User: Here are the two sequences.

The target, a superfamily II DNA or RNA helicase from Desulfovibrionaceae, or one domain of it: MAEDWNIIFSYTRKQAIEDGVLIDVTEQANRLGFKVNTCVTGHLYGDYLAPPAGLAGEGQSLEGRLHDLLFRTLIAAKSSSAGDRVEFDVLFLMKPGRWDTVHVLAIMGPGDHGEPVLTIMLPEDE

The starting minibinder: MFMLKTSNDEYDYLYKIVTIEDGMTIEDVRKIAEEEAKKLNGNYEIDDDDDYILLVTVWRKKQ

Co-folded model of the target and the binder:
């Protein structure tokens, strides 16, 4: 059967980054040695990476929380069997004395040009 | 460790992210990449900017 591959205009990774649906964190991932385009979802970024108000005095910063997320991703990837995804938990301080356990999913897939890219997300973002 | 298989109209691709473990060297990673390329009758490249986390790309032309 000849497949009629209608050109379906899809929502691209580039467009997702422009829209803030994905946040490009490749520079930070590269510093940890991770050599692929890396994004976090806007949902994960806004809910957990941006520090809640009032936590700057608790040593919390976006950069530190992002570093923790990326480091945990690498640990999970190193210890898992081969595949396109890993799941792991990260603890985030959300108020003085309150830590949330956040379940995270990291998926490697093809980017807009078929290259490997990594997307780190909340399970509901899949 | 992450692994991704993709294709386009001309090529099949295999991507692996390989972590250098205790007792491994970059040469061990090259041997792994060479074996994968031989299995596919294809080519390989390693992104190895002297980090301990390496991207191995293997590709072959589709028939």
């Amino acid at each position: 059967m000849a497949e009629d591959w209608n050109i379906i205009f899809s929502y691209t990774r580039k467009q997702a980054i422009e829209d803030g649906v994905l946040i490009d964190v490749t520079e930070q991932a590269n510093r940890l040695g991770f050599k692929v385009n890396t994004c976090v979802t806007g949902h994960l970024y806004g809910d957990y990476l941006a520090p809640p108000a009032g936590l700057a005095g608790e040593g919390q910063s976006l950069e530190g929380r992002l570093h923790d997320l990326l480091f945990r991703t690498l640990i999970a990837a190193k210890s898992s069997s081969a595949g396109d995804r890993v799941e792991f938990d990260v603890l985030f301080l959300m108020k003085p004395g309150r830590w949330d356990t956040v379940h995270v999913l990291a998926i490697m897939g093809p980017g807009d040009h078929g290259e490997p890219v990594l997307t780190i997300m909340l399970p509901e973002d899949e | 460790m992450f692994m991704l298989k993709t294709s386009n109209d001309e090529y099949d691709y295999l991507y692996k992210i390989v972590t250098i473990e205790d007792g491994m060297t970059i040469e061990d990673v090259r041997k792994i990449a060479e074996e994968e390329a031989k299995k596919l009758n294809g080519n390989y490249e390693i992104d190895d900017d002297d980090d301990y986390i390496l991207l191995v790309t293997v590709w072959r032309k589709k028939q």

Where do they meet?

Model: The binder's Phe2 sits in a largely hydrophobic pocket that includes the target's Ala77, Val86, Ala106, Met108 and Leu118. Binder Leu4 and Tyr15 lie near the target's Pro116, while binder loops reach the target's Gly33, Leu74 and Lys78. All structures and binding effects here come from computation, not experiment.

User: What happens on changing the binder's Leu4 to Thr and Glu21 to Tyr?

Model: The pair is predicted to be harmful, and the variant cannot be placed reliably. In the parent sequence, Leu4 covers the target's Met108, Gly109, Pro110 and Pro116, while Glu21 only grazes Lys78. Smaller, polar Thr may cover that nonpolar patch poorly, but either change could be responsible.

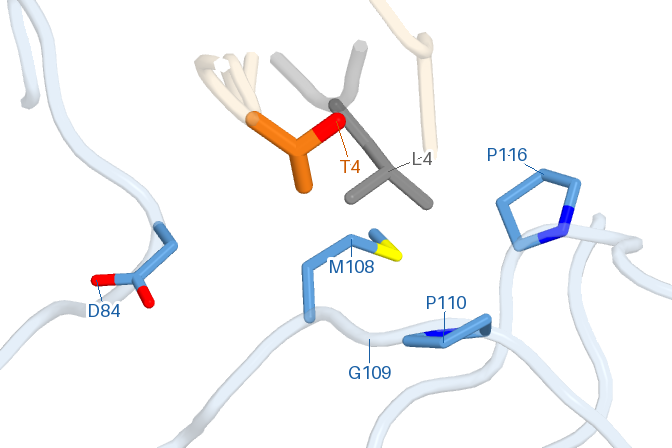
Leu4 to Thr near the target's Met108, Pro110 and Pro116, with the old side chain gray, the new one orange and target residues blue. Throughout, dashed lines are the polar contacts of just the one model drawn; the discussion ignores those that don't recur across predictions.

User: And Thr19 to Val?

Model: Predicted affinity is higher, so this becomes the parent sequence. Loop residue Thr19 rests against the target's Lys78; Val keeps that contact and adds Leu74. Replacing a hydroxyl with a methyl probably suits the leucine and the hydrocarbon stem of the lysine.

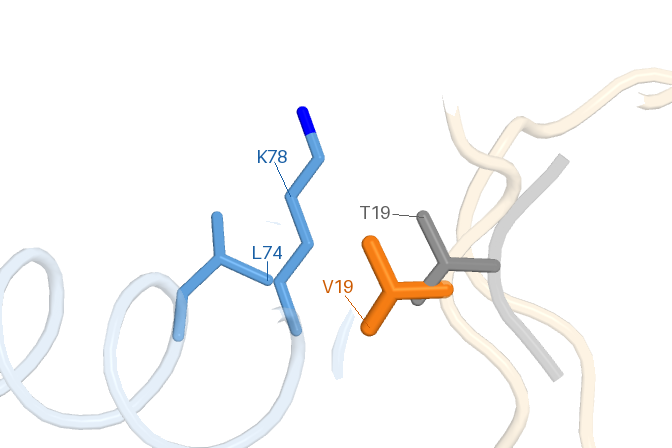
Thr19 to Val beside the target's Leu74 and Lys78.

User: How about Ser7 to Glu, in the first strand?

Model: It underperforms in silico and is dropped. Neither residue makes lasting contact with the target, so the contacts leave this unexplained.

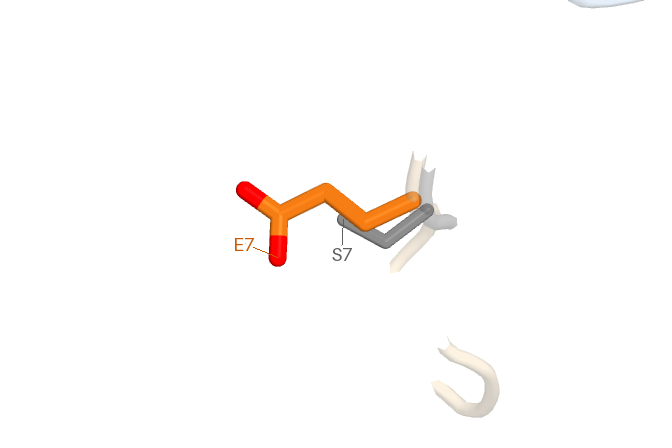
Ser7 to Glu, with no target residue near enough to draw.

User: What does Phe2 to Met do?

Model: This variant is predicted to bind more weakly. Met reaches most of the same pocket but loses the target's Ala106, and binder Met1 loses its backbone hydrogen bond with Ala77. A flexible chain probably fills the space less well than a ring, so Phe stays.

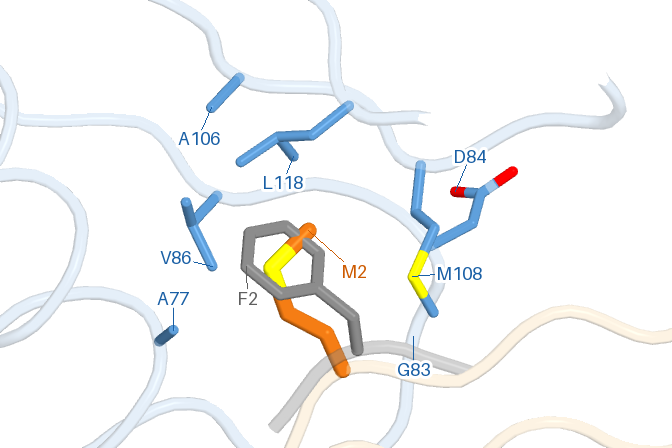
Phe2 to Met among the target's Ala77, Val86, Ala106, Met108 and Leu118.

User: Leu4 to Tyr, with Leu55 to Arg?

Model: That is computed to be strongly unfavorable, leaving no dependable binding arrangement. Both leucines touch the target's Pro116 in the parent sequence. A bulky ring or a charge could disrupt that nonpolar cluster, though their effects cannot be separated.

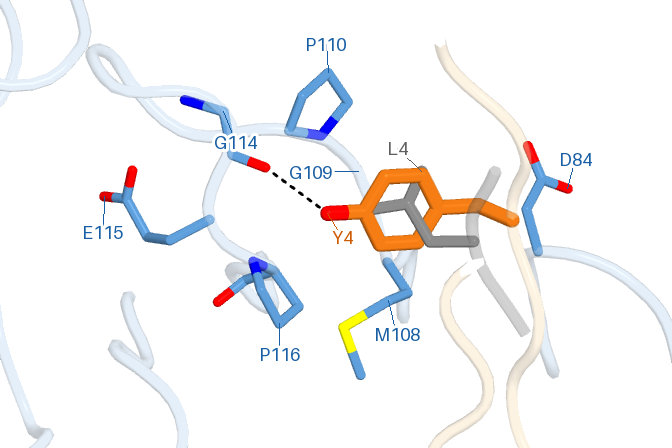
Leu4 to Tyr near the target's Met108, Pro110 and Pro116.

User: What about Thr6 to Leu?

Model: It is predicted to be very harmful, and the binder's position becomes uncertain. Thr6, in the first strand, only brushes the target's Pro110 and Gly114, which hardly explains so large an effect.

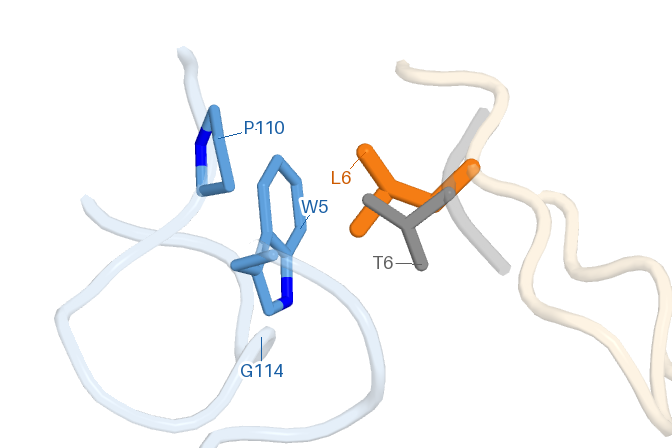
Thr6 to Leu near the target's Pro110 and Gly114.

User: And Met1 to Leu plus Tyr52 to Leu?

Model: Predicted affinity is far lower, with no trustworthy complex. In the parent sequence, Met1 hydrogen-bonds through its backbone to the target's Ala77 and Ser80 and leans on Ala82; loop residue Tyr52 has no persistent contact. Branched Leu might unsettle the terminus, but neither change is isolated.

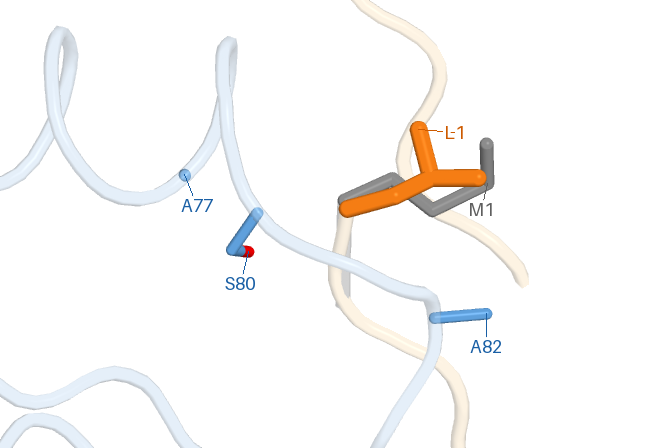
Met1 to Leu beside the target's Ala77, Ser80 and Ala82.

User: How does Glu21 to Asp fare?

Model: It outperforms the parent sequence in silico and is carried forward. Both acidic loop residues lie against the target's Lys78. The shorter one may sit more comfortably by the positive charge, but no new contact accounts for the gain.

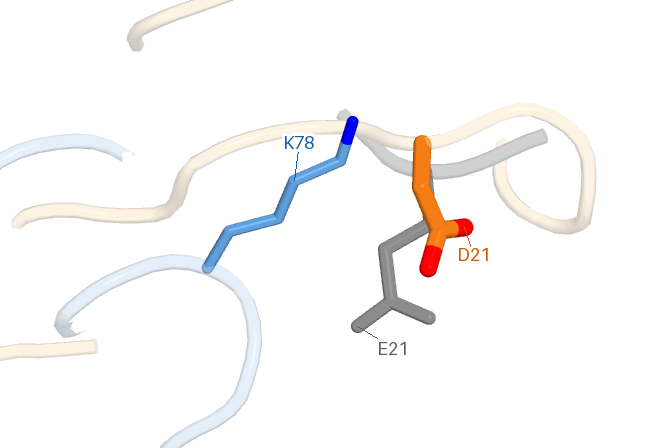
Glu21 to Asp beside the target's Lys78.

User: What of Ile17 to Met and Ile20 to Met?

Model: Together they are predicted to be helpful, and both are kept. In the second strand, Met17 retains the target's Val36 and trades Met108 for Lys35. Position 20 skims Lys78 before and after. Met's flexibility may suit the surface around Val36, though the credit belongs to the pair.

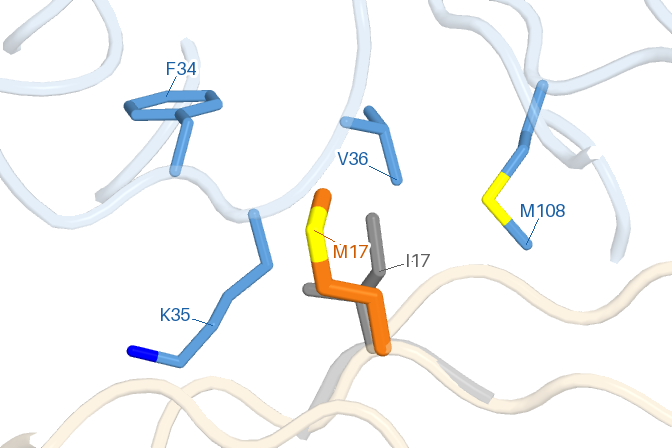
Ile17 to Met near the target's Lys35, Val36 and Met108.

User: Phe2 to Trp, along with Asp51 to Asn?

Model: This variant is predicted to bind more tightly and becomes the parent sequence. Trp2 keeps Phe's pocket contacts, adds the target's Thr73 and hydrogen-bonds to the backbone of Ala106, presumably through its ring NH. Loop residue 51, previously without a steady partner, hydrogen-bonds to the target's Lys35, while binder Asp50 loses its salt bridge there. Either change could contribute.

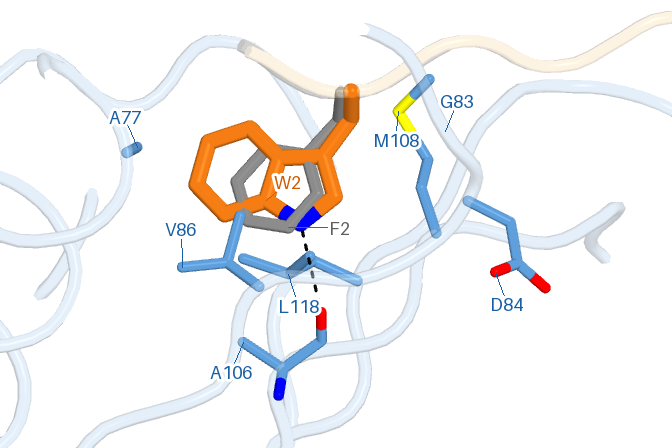
Phe2 to Trp among the target's Ala77, Val86, Ala106, Met108 and Leu118.

User: What about Tyr15 to Glu and Ile53 to Arg?

Model: The combination is computed to be highly unfavorable, and no reliable placement emerges. In the parent sequence, Tyr15 lies against the target's Pro116, and Ile53 against Gly33 and Leu74. Both changes put charge on nonpolar surfaces, a plausible cost at either spot.

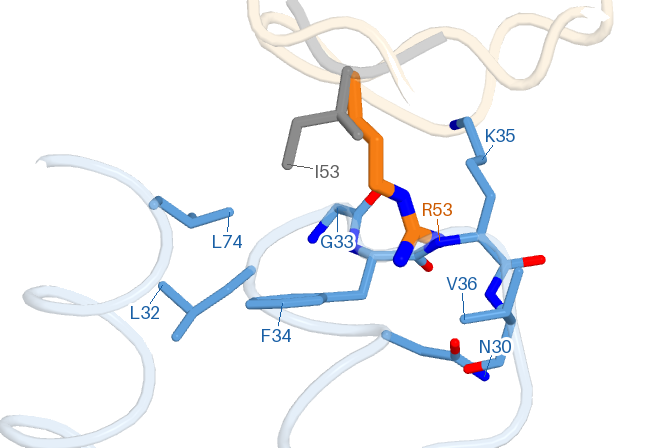
Ile53 to Arg, overlaid on the earlier design's pose, near the target's Gly33, Phe34 and Leu74.

User: And Thr6 to Tyr?

Model: It is predicted to be harmless, scarcely altering the result, so Thr stays. The ring makes fuller contact with the target's Pro110 and Gly114, yet extra contact brings no evident benefit. Since Tyr is tolerated, size alone cannot explain the Leu result.

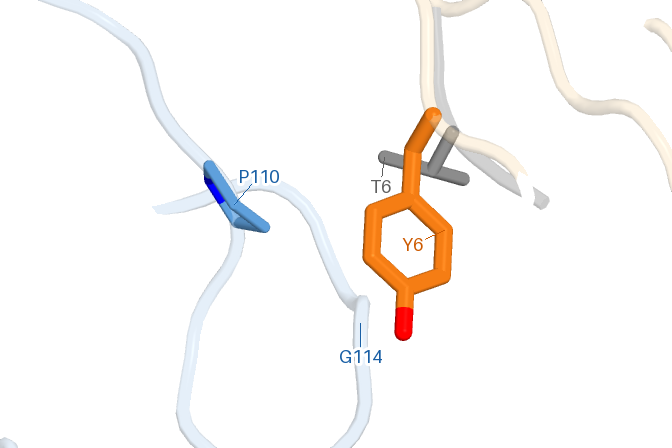
Thr6 to Tyr beside the target's Pro110 and Gly114.

User: What happens with Trp2 to Tyr?

Model: Predicted affinity is much lower. Tyr occupies the pocket but loses the target's Thr73 and the hydrogen bond to Ala106; binder contacts with the target's Lys35 also fall away. This single change suggests that Trp's larger ring and well-placed donor matter, beyond being aromatic.

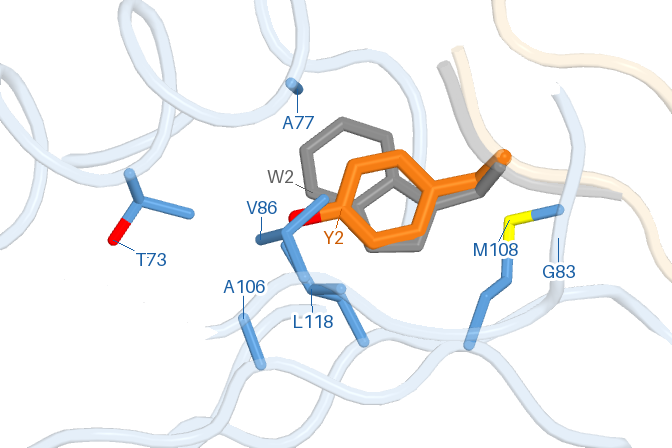
Trp2 to Tyr among the target's Thr73, Ala77, Ala106 and Met108.

User: Ile53 to Val, together with Leu54 to Pro?

Model: The pair is computed to be favorable and joins the parent sequence. Position 53 exchanges packing against the target's Gly33 and Leu74 for a backbone hydrogen bond with Gly33. Binder Trp2 gains Phe34, and Leu4 and Met17 gain Met108, though several contacts with Lys35 go. Neither residue at 54 holds onto the target; Pro may stiffen the loop, but its share is unknown.

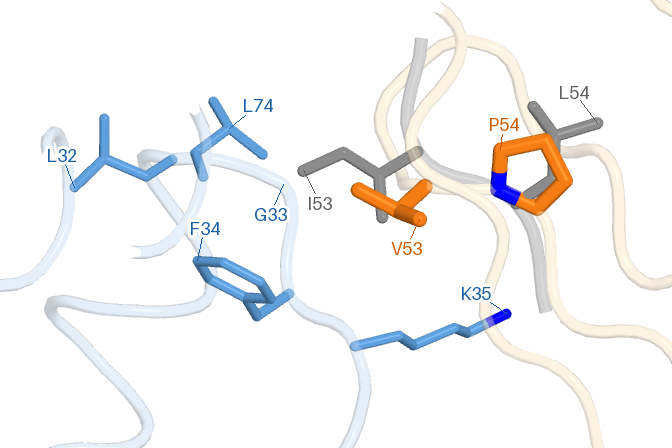
Ile53 to Val and Leu54 to Pro near the target's Gly33, Phe34 and Leu74.

User: How about Tyr15 to Met?

Model: It underperforms by a wide margin in silico. Met still touches the target's Pro116, but binder Met1 loses a backbone hydrogen bond with Ser80, and binder Tyr52 leaves Asn30 and Gly33, despite new contacts elsewhere. The ring may help hold the whole binder in position.

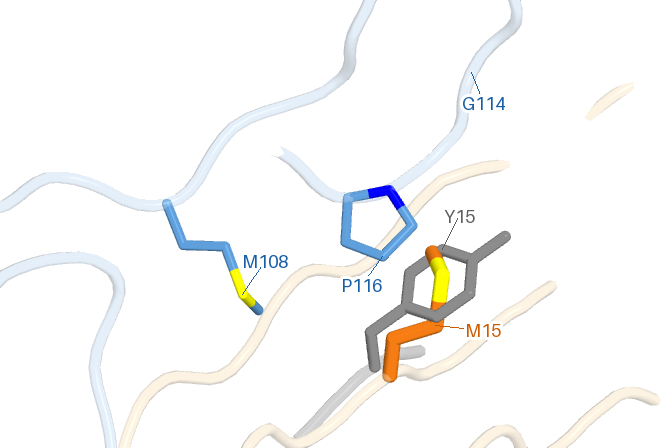
Tyr15 to Met near the target's Met108, Gly114 and Pro116.

User: And Leu4 to Gln with Tyr52 to Ser?

Model: That variant is predicted to bind far more weakly. Gln4 hydrogen-bonds to the backbone of the target's Gly109 but gives up Met108 and Pro116. Tyr52, which now spans the target's Asn30, Gly33, Phe34 and Lys35, becomes a Ser that hardly reaches them. Lost packing at either position probably outweighs the new bond.

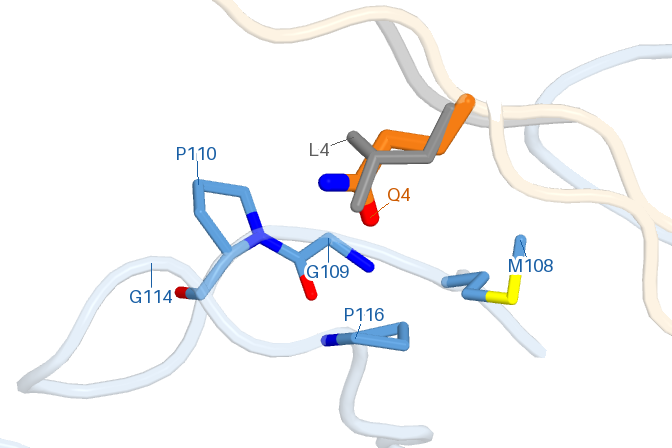
Leu4 to Gln near the target's Met108, Gly109, Pro110 and Pro116.

User: What about Leu4 to Ala and Val53 to Ile?

Model: These are predicted to be harmful together. Ala4 keeps only the target's Met108, losing Gly109, Pro110 and Pro116. Ile53 retains the Gly33 hydrogen bond and adds packing with Gly33, Phe34 and Leu74. The uncovered proline patch is the likelier cost, although neither change is isolated.

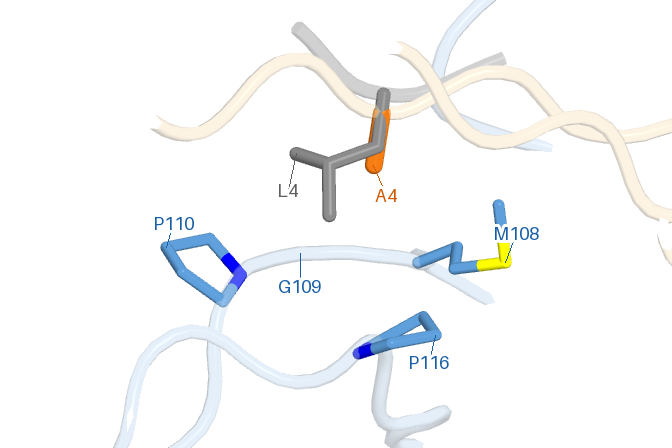
Leu4 to Ala near the target's Met108, Pro110 and Pro116.

User: Which design comes out best?

Model: The parent sequence carrying Trp2, Met17, Val19, Met20, Asp21, Asn51, Val53 and Pro54. Its predicted affinity is far higher than the starting design's, and its interface is modelled with confidence.

Its sequence is: MWMLKTSNDEYDYLYKMVVMDDGMTIEDVRKIAEEEAKKLNGNYEIDDDDNYVPLVTVWRKKQ

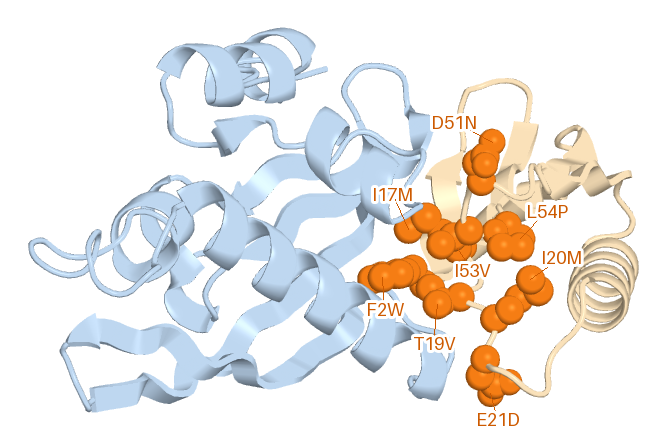
The final complex, with the target pale blue, the binder pale orange and side chains that differ from the start as orange spheres.

User: So what does this target want from a binder?

Model: The predictions favor Trp at binder position 2, filling the hydrophobic pocket and hydrogen-bonding to the target's Ala106. On either side, binder Met1 and Met3 make backbone bonds to the target's Ala77, Ser80 and Gly83. Binder Leu4 and Tyr15 suit the surface around the target's Pro116, with nonpolar Met17 against Val36 and Met108, and Val19 against Leu74 and Lys78.

At the edges, they favor binder Asp21 over Glu. The best design also sets binder Tyr52 across the target's Asn30 to Lys35, Val53 in a backbone bond with Gly33, and Asp47 in a salt bridge with Lys35.

They argue against Met or Tyr at binder position 2, Leu at 6, Glu at 7 and Met at 15. Replacing Leu4 or putting charge at 15, 53 or 55 also looks unfavorable, though that evidence comes only from paired changes.